The target was a YbjN domain-containing protein from Actinomycetaceae.

Target sequence: MGWFNKKQPSEPSPVALDEVRPISTERMALLFDTEGWHWRIDDDGDLGGMWDGSMFYFRLTGKDKEVLNIVSFMKGTYPRELRSDLLNHIEDWHRTKLWPKGYFREVPGDRLQVMAEVNVDYEHGATDAQLMQNFRCALGTTLQFFTSITEQFGAAEEAEKPEGE

Starting minibinder sequence: GLREQFDEIKANSDESPDVLKAKFEELKAKVDEAVPEDPENEEELMTIANTIDAIIQEGLEDKKSLQNKMATIDEMFAKMEAKQ

In silico complex, binder last:
Amino acid sequence: MGWFNKKQPSEPSPVALDEVRPISTERMALLFDTEGWHWRIDDDGDLGGMWDGSMFYFRLTGKDKEVLNIVSFMKGTYPRELRSDLLNHIEDWHRTKLWPKGYFREVPGDRLQVMAEVNVDYEHGATDAQLMQNFRCALGTTLQFFTSITEQFGAAEEAEKPEGE
Amino acid sequence: GLREQFDEIKANSDESPDVLKAKFEELKAKVDEAVPEDPENEEELMTIANTIDAIIQEGLEDKKSLQNKMATIDEMFAKMEAKQ
Repeated sequence: MGWFNKKQPSEPSPVALDEVRPISTERMALLFDTEGWHWRIDDDGDLGGMWDGSMFYFRLTGKDKEVLNIVSFMKGTYPRELRSDLLNHIEDWHRTKLWPKGYFREVPGDRLQVMAEVNVDYEHGATDAQLMQNFRCALGTTLQFFTSITEQFGAAEEAEKPEGE
Repeated sequence: GLREQFDEIKANSDESPDVLKAKFEELKAKVDEAVPEDPENEEELMTIANTIDAIIQEGLEDKKSLQNKMATIDEMFAKMEAKQ
């Protein structure tokens, strides 16, 4: 008559261990789903999404795909004439901030596109908590870096609109 | 609709950070529900949702950062409206 004492917690719900595991694109996408982040895989197979109008990619690189490269492209561009001023701003950022690695590239029309990267070597894996902390840190510090650029230089110009119509 | 709810948040952007956070969380939930239902506007809706998450994660005390992100959200709604 004691068969229904199985209602005792036949097992308490164990706290799931957040184990060190290899990084992968699928694992990152599942973490994004849990965080409520919207993502896509682009035509090159790269995981990415847009925050504050800037594109972020979460790429696995290195000889064995062990390095997470979080690269971002600031919305809009600046005229090439600002190159020296941008370099000075970026140098000051690097001297006073831990993240991100800021830089820019030349793009068509004598324009400069501001970029940022955060790189972490996960050769020996990471826990979910470590990955999510890095994702949040990379996103947050990169968006702060881009804000510092707009505060110094004004809003970046997006695709040029025809003047006069 | 979503635009009207966002416009209300903008109109009351001097509310306390806790009140604004709750309003953005409510808007985010509705945007999340809309993403799978509106494939033509999927990219704009995903950007709105992600940008709201960035607002919440940064906190709402930095007014300039908040205004910049709200301008991005406004632009996404304008892009959606321009398609019609």

All structures and binding effects here were computed, and would need experiments to confirm them.

## Step 1: Position 72

The first change took the binder's threonine 72 to alanine, in helix 4, where the threonine had hydrogen-bonded to the target's Asp52. Predicted affinity stood above that of the starting design, and this variant became the baseline.

Alanine still rested against Asp52. Elsewhere, binder Lys69 gained a salt bridge to that aspartate, while binder Asn50 and Asp53 gained hydrogen bonds to target Trp51 and Trp37, respectively. A smaller side chain may have let the surfaces settle together.

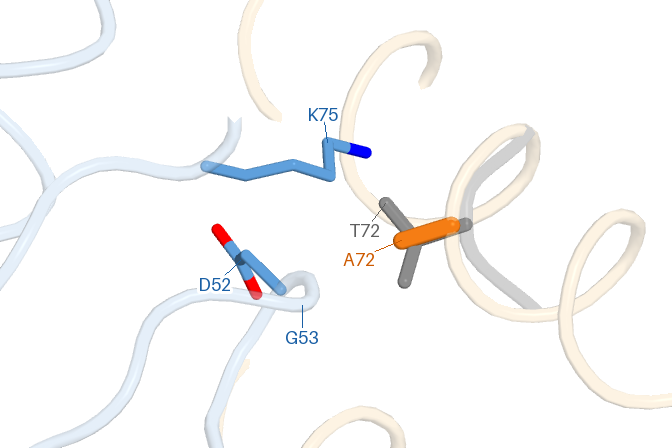
Threonine 72 to alanine beside target Asp52, Gly53 and Lys75, with the old side chain gray, the new one orange and target residues blue. Dashes in these pictures mark polar contacts in a single prediction; a bond that most other predictions lack is treated as absent in the text.

## Step 2: Positions 35 and 75

Next came valine 35 to leucine in helix 2 and glutamate 75 to isoleucine in helix 4. The valine had touched target His38, and the glutamate had formed a salt bridge with target Lys75, close to target Glu158. When the pair was modeled, the complex was greatly destabilized, so the baseline stayed.

Leucine kept the His38 contact, but isoleucine lost the bridge, and binder Asp53 lost its hydrogen bond to target Trp37. Those polar losses were plausible causes, though neither change was tested alone.

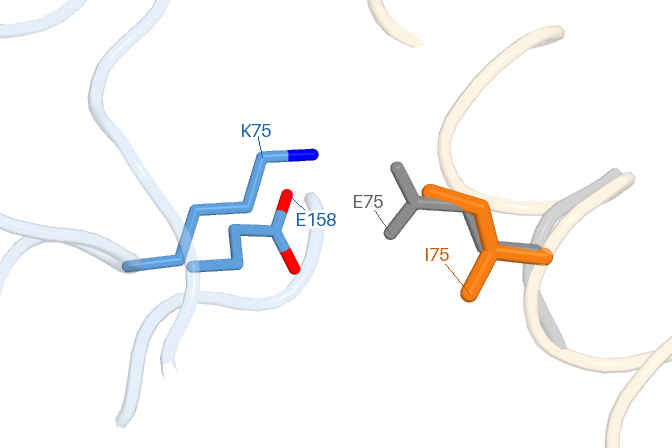
Glutamate 75 to isoleucine, with target Lys75 and Glu158.

## Step 3: Positions 50 and 72

This step combined asparagine 50 to histidine, in helix 3, with alanine 72 to valine, beside target Asp52. The asparagine had hydrogen-bonded to the target backbone at His38 and Met50. The binder was now predicted to bind less readily, and neither change was kept.

Histidine preserved those bonds, but the binder shifted, and its Lys28 and Thr51 lost their own bonds to the target backbone. Either larger side chain could have forced the move.

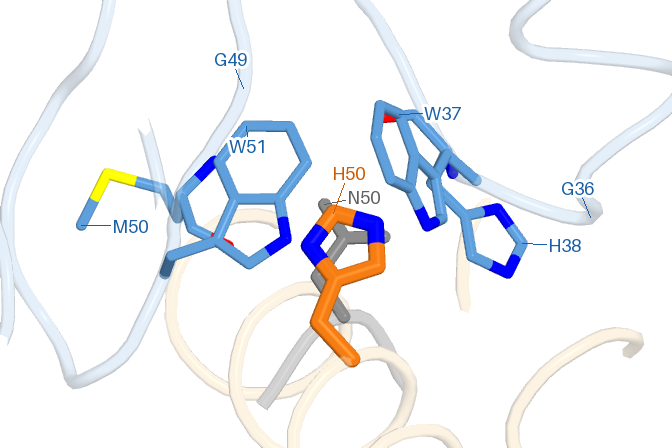
Asparagine 50 to histidine, with target Trp37, His38, Met50 and Trp51.

## Step 4: Position 42

Changing glutamate 42 to tryptophan replaced the helix 3 residue that had formed a salt bridge with target Arg40. The modeled complex was likely far looser than the baseline's, and the change was dropped.

Tryptophan lay against Arg40 but offered it no opposite charge, which suggested that the charge pairing mattered more than contact alone.

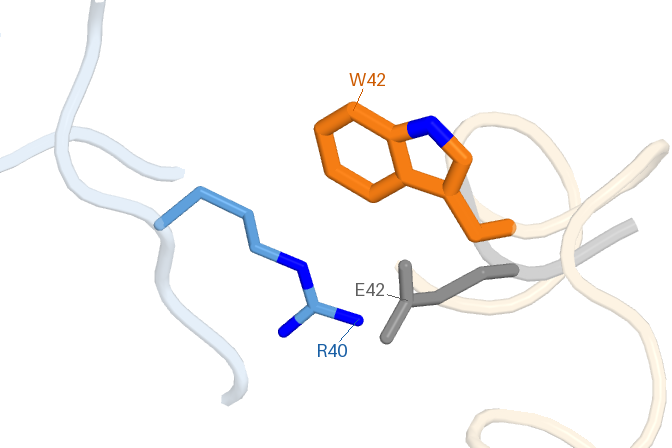
Glutamate 42 to tryptophan, with target Arg40.

## Step 5: Positions 51 and 68

Here, threonine 51 to lysine in helix 3 came with asparagine 68 to serine in helix 4. The threonine had hydrogen-bonded to the backbone of target Asp52, while the asparagine had only grazed target Thr147 and Thr150. Predicted affinity fell far below that of the baseline, which remained in place.

The binder could not be placed reliably, so its new contacts were unknown. A long lysine may have fitted poorly against the target backbone, but the serine could also have contributed.

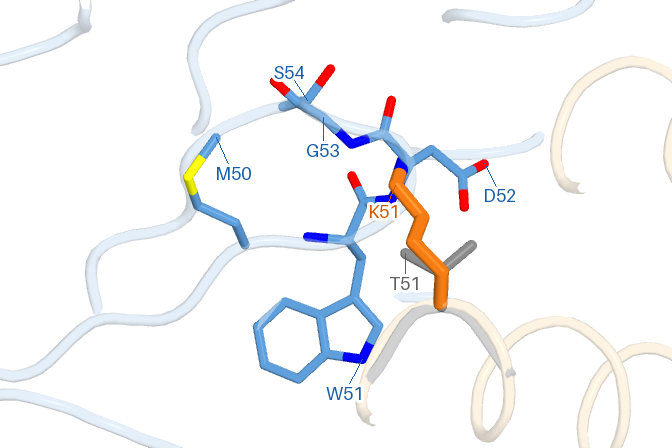
Threonine 51 to lysine, overlaid on the earlier design's pose, with target Trp51, Asp52 and Gly53.

## Step 6: Positions 64 and 65

Two neighbors in helix 4 changed together, lysine 64 to tyrosine and serine 65 to proline. The lysine had leaned on target Glu151, and the serine had brushed target Thr147. When these were modeled, the complex was essentially unaffected, and the baseline stayed.

Tyrosine made hydrogen bonds to target Thr150 and Glu151, while proline remained at the margin. The contacts did not explain why the added bonds brought no gain.

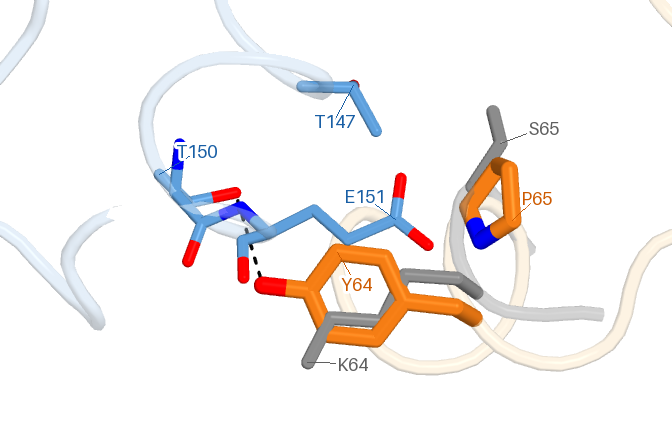
Lysine 64 to tyrosine and serine 65 to proline, with target Thr147, Thr150 and Glu151.

## Step 7: Position 28

Over in helix 2, lysine 28 to methionine replaced a side chain that had hydrogen-bonded to the backbone of target Gly36. The binder was now expected to bind much less readily, and the change was discarded.

No dependable arrangement of the complex emerged. Methionine is nearly as long as lysine but lacks its charged amino group, so losing that hydrogen bond donor was the likely cause.

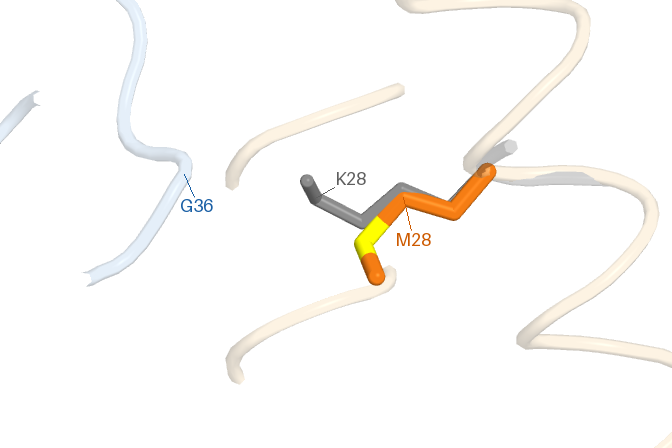
Lysine 28 to methionine, with target Gly36.

## Step 8: Positions 28 and 43

Then came lysine 28 to arginine, again at the bond to target Gly36, and glutamate 43 to asparagine, where helix 3 had lightly touched target Met50. The predicted complex was likely far looser than the baseline's, and both changes were left behind.

The binder's placement was again uncertain. Arginine kept the positive charge, but its broader tip may have suited the backbone poorly. The change at position 43 could also have been responsible.

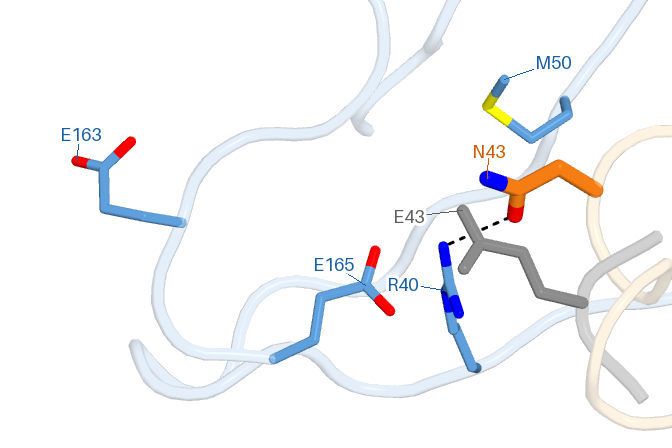
Glutamate 43 to asparagine, with target Arg40, Met50, Glu163 and Glu165.

## Step 9: Positions 58 and 75

This step paired glutamate 58 to histidine, in helix 3, with glutamate 75 to leucine. The first glutamate had skimmed target Gly140 and Gln144, and the second had bridged to target Lys75. Computed affinity stood below that of the baseline, so neither was retained.

Histidine found no lasting contact, and leucine scarcely reached the target. As in step 2, losing a polar partner for Lys75 was a plausible, though unisolated, cause.

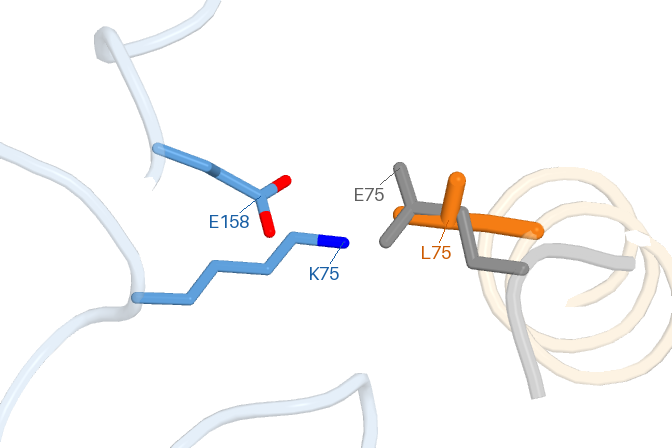
Glutamate 75 to leucine, with target Lys75 and Glu158.

## Step 10: Position 72

Alanine 72 to lysine returned to the helix 4 position resting against target Asp52. When it was modeled, the complex was severely destabilized, and alanine stayed.

You might have expected a salt bridge with the aspartate, but no trustworthy binding arrangement appeared. The site probably had too little room for so long a side chain.

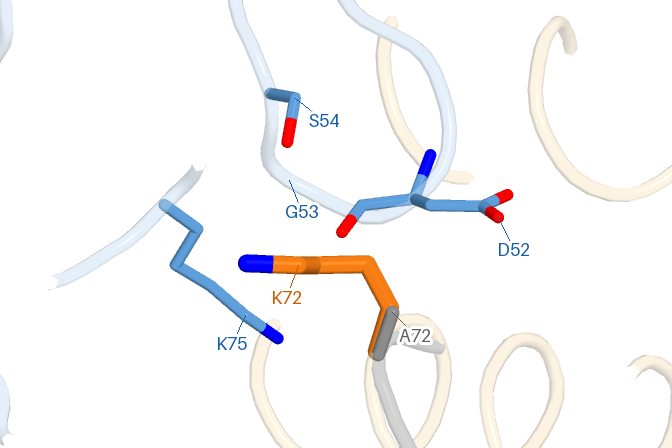
Alanine 72 to lysine, overlaid on the earlier design's pose, with target Asp52, Gly53, Ser54 and Lys75.

## Step 11: Position 69

About one turn away in helix 4, lysine 69 to histidine replaced the residue that had formed a salt bridge with target Asp52. The binder was now predicted to bind more readily, and it became the baseline.

Histidine hydrogen-bonded to Asp52 and also touched target Leu143, while binder Asn68 gained a hydrogen bond to target Thr147. The ring seemed to suit a spot with both polar and nonpolar neighbors.

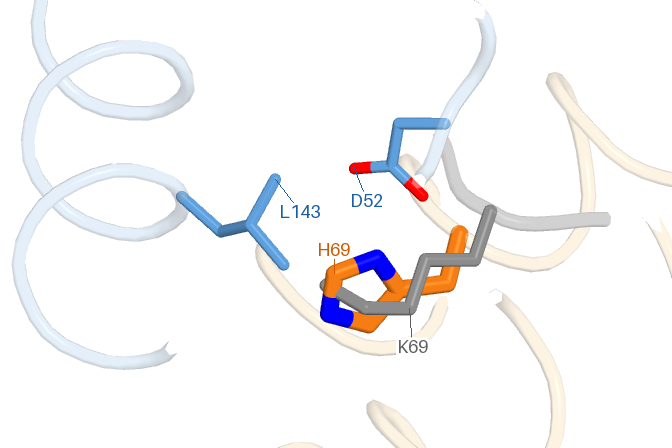
Lysine 69 to histidine, with target Asp52 and Leu143.

## Step 12: Positions 64 and 65

Lysine 64 to glutamate and serine 65 to alanine revisited the residues lying against target Glu151 and near target Thr147, respectively. The modeled complex was likely no different in strength from the baseline's, and the pair was set aside.

Glutamate still touched Glu151 despite their like charges, and alanine hardly met Thr147. Together with step 6, this suggested a tolerant edge of the interface.

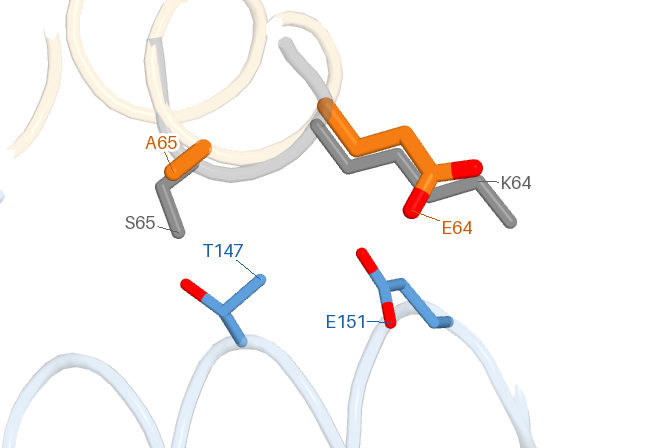
Lysine 64 to glutamate and serine 65 to alanine, with target Thr147 and Glu151.

## Step 13: Position 57

In helix 3, glutamine 57 to tyrosine changed a residue that had made only glancing contact with target Glu35 and Arg136. Predicted affinity stood about level with that of the baseline, which was kept.

Tyrosine settled against Arg136, and binder Asp53, Lys64 and Lys79 gained salt bridges to target Arg136, Glu151 and Glu158, respectively. Such bridges may have added little because water competes for the same charges.

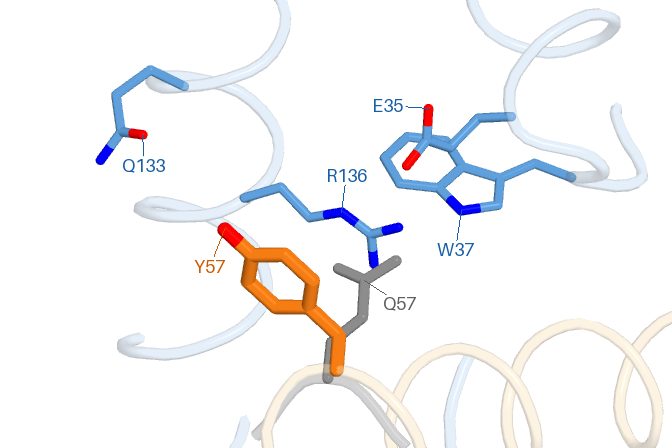
Glutamine 57 to tyrosine, with target Glu35, Trp37, Gln133 and Arg136.

## Step 14: Positions 47 and 57

Glutamine 57 to tyrosine, near target Arg136, came up again alongside threonine 47 to serine, where helix 3 had pressed against target Met50. When both were modeled, the complex was stabilized, and both entered the baseline.

Serine kept the Met50 contact and added a hydrogen bond to the backbone of target Gly53, while tyrosine again met Arg136. Because tyrosine alone had made little difference, the gain pointed to serine, by itself or in combination. Shedding a methyl group may have freed its hydroxyl to reach the backbone.

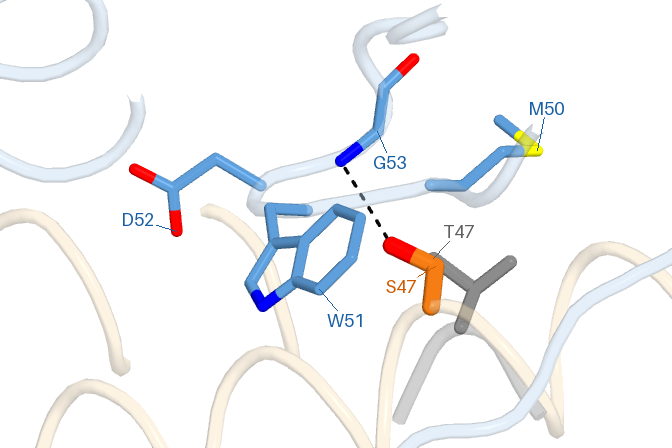
Threonine 47 to serine, with target Met50, Trp51, Asp52 and Gly53.

## Step 15: Positions 72 and 75

Alanine 72 to aspartate and glutamate 75 to glutamine altered the contact with target Asp52 and the salt bridge to target Lys75. The binder was predicted to bind much as before, and the baseline stayed.

Aspartate sat near the like-charged Asp52 but took over the bridge to Lys75, while glutamine hydrogen-bonded to target Lys75 and Glu158. Gains and costs may have canceled.

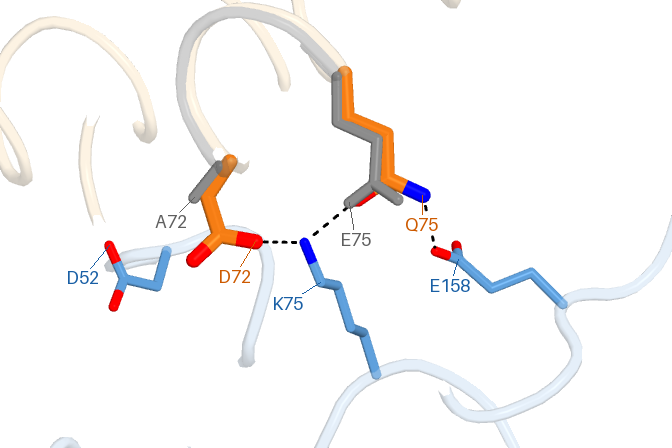
Alanine 72 to aspartate and glutamate 75 to glutamine, with target Asp52, Lys75 and Glu158.

## What the predictions favored

The best design came from step 14 and was predicted to bind far better than the start. It carried threonine 47 to serine, glutamine 57 to tyrosine, lysine 69 to histidine and threonine 72 to alanine.

Final sequence: GLREQFDEIKANSDESPDVLKAKFEELKAKVDEAVPEDPENEEELMSIANTIDAIIYEGLEDKKSLQNHMAAIDEMFAKMEAKQ

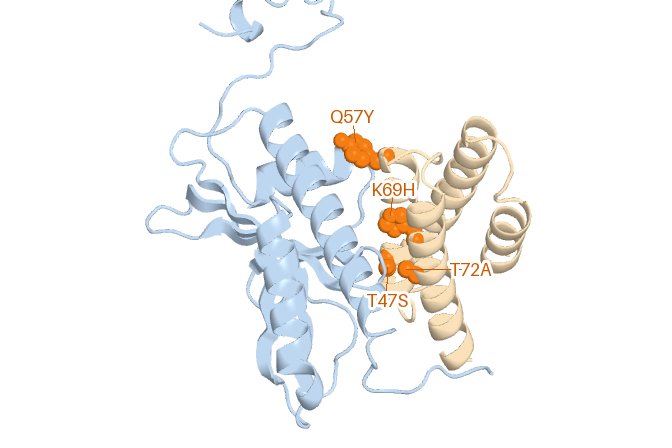
The whole final complex, with the target pale blue, the binder pale orange and side chains that differ from the start as orange spheres.

So what did this target want? The predictions favored hydrogen bonds to its backbone between Gly36 and Gly53, supplied by the binder's Lys28 and its compact, polar Ser47, Asn50 and Thr51. Around these, binder Asp32, Val35 and Met46 met target His38, and binder Asp53 engaged target Trp37 and Arg136, though none of these was tested alone.

Opposite target Asp52, the predictions favored histidine at binder position 69 and a small residue at 72. They also favored an acidic residue at 42 for target Arg40 and, less certainly, a polar one at 75 for target Lys75. Binder positions 57, 64 and 65 were tolerant, and extra contacts there did not by themselves help. The predictions argued against lysine at 72, nonpolar replacements at 28 and 42 and, on the evidence of paired changes only, added bulk at 50 and 51 or a nonpolar residue at 75.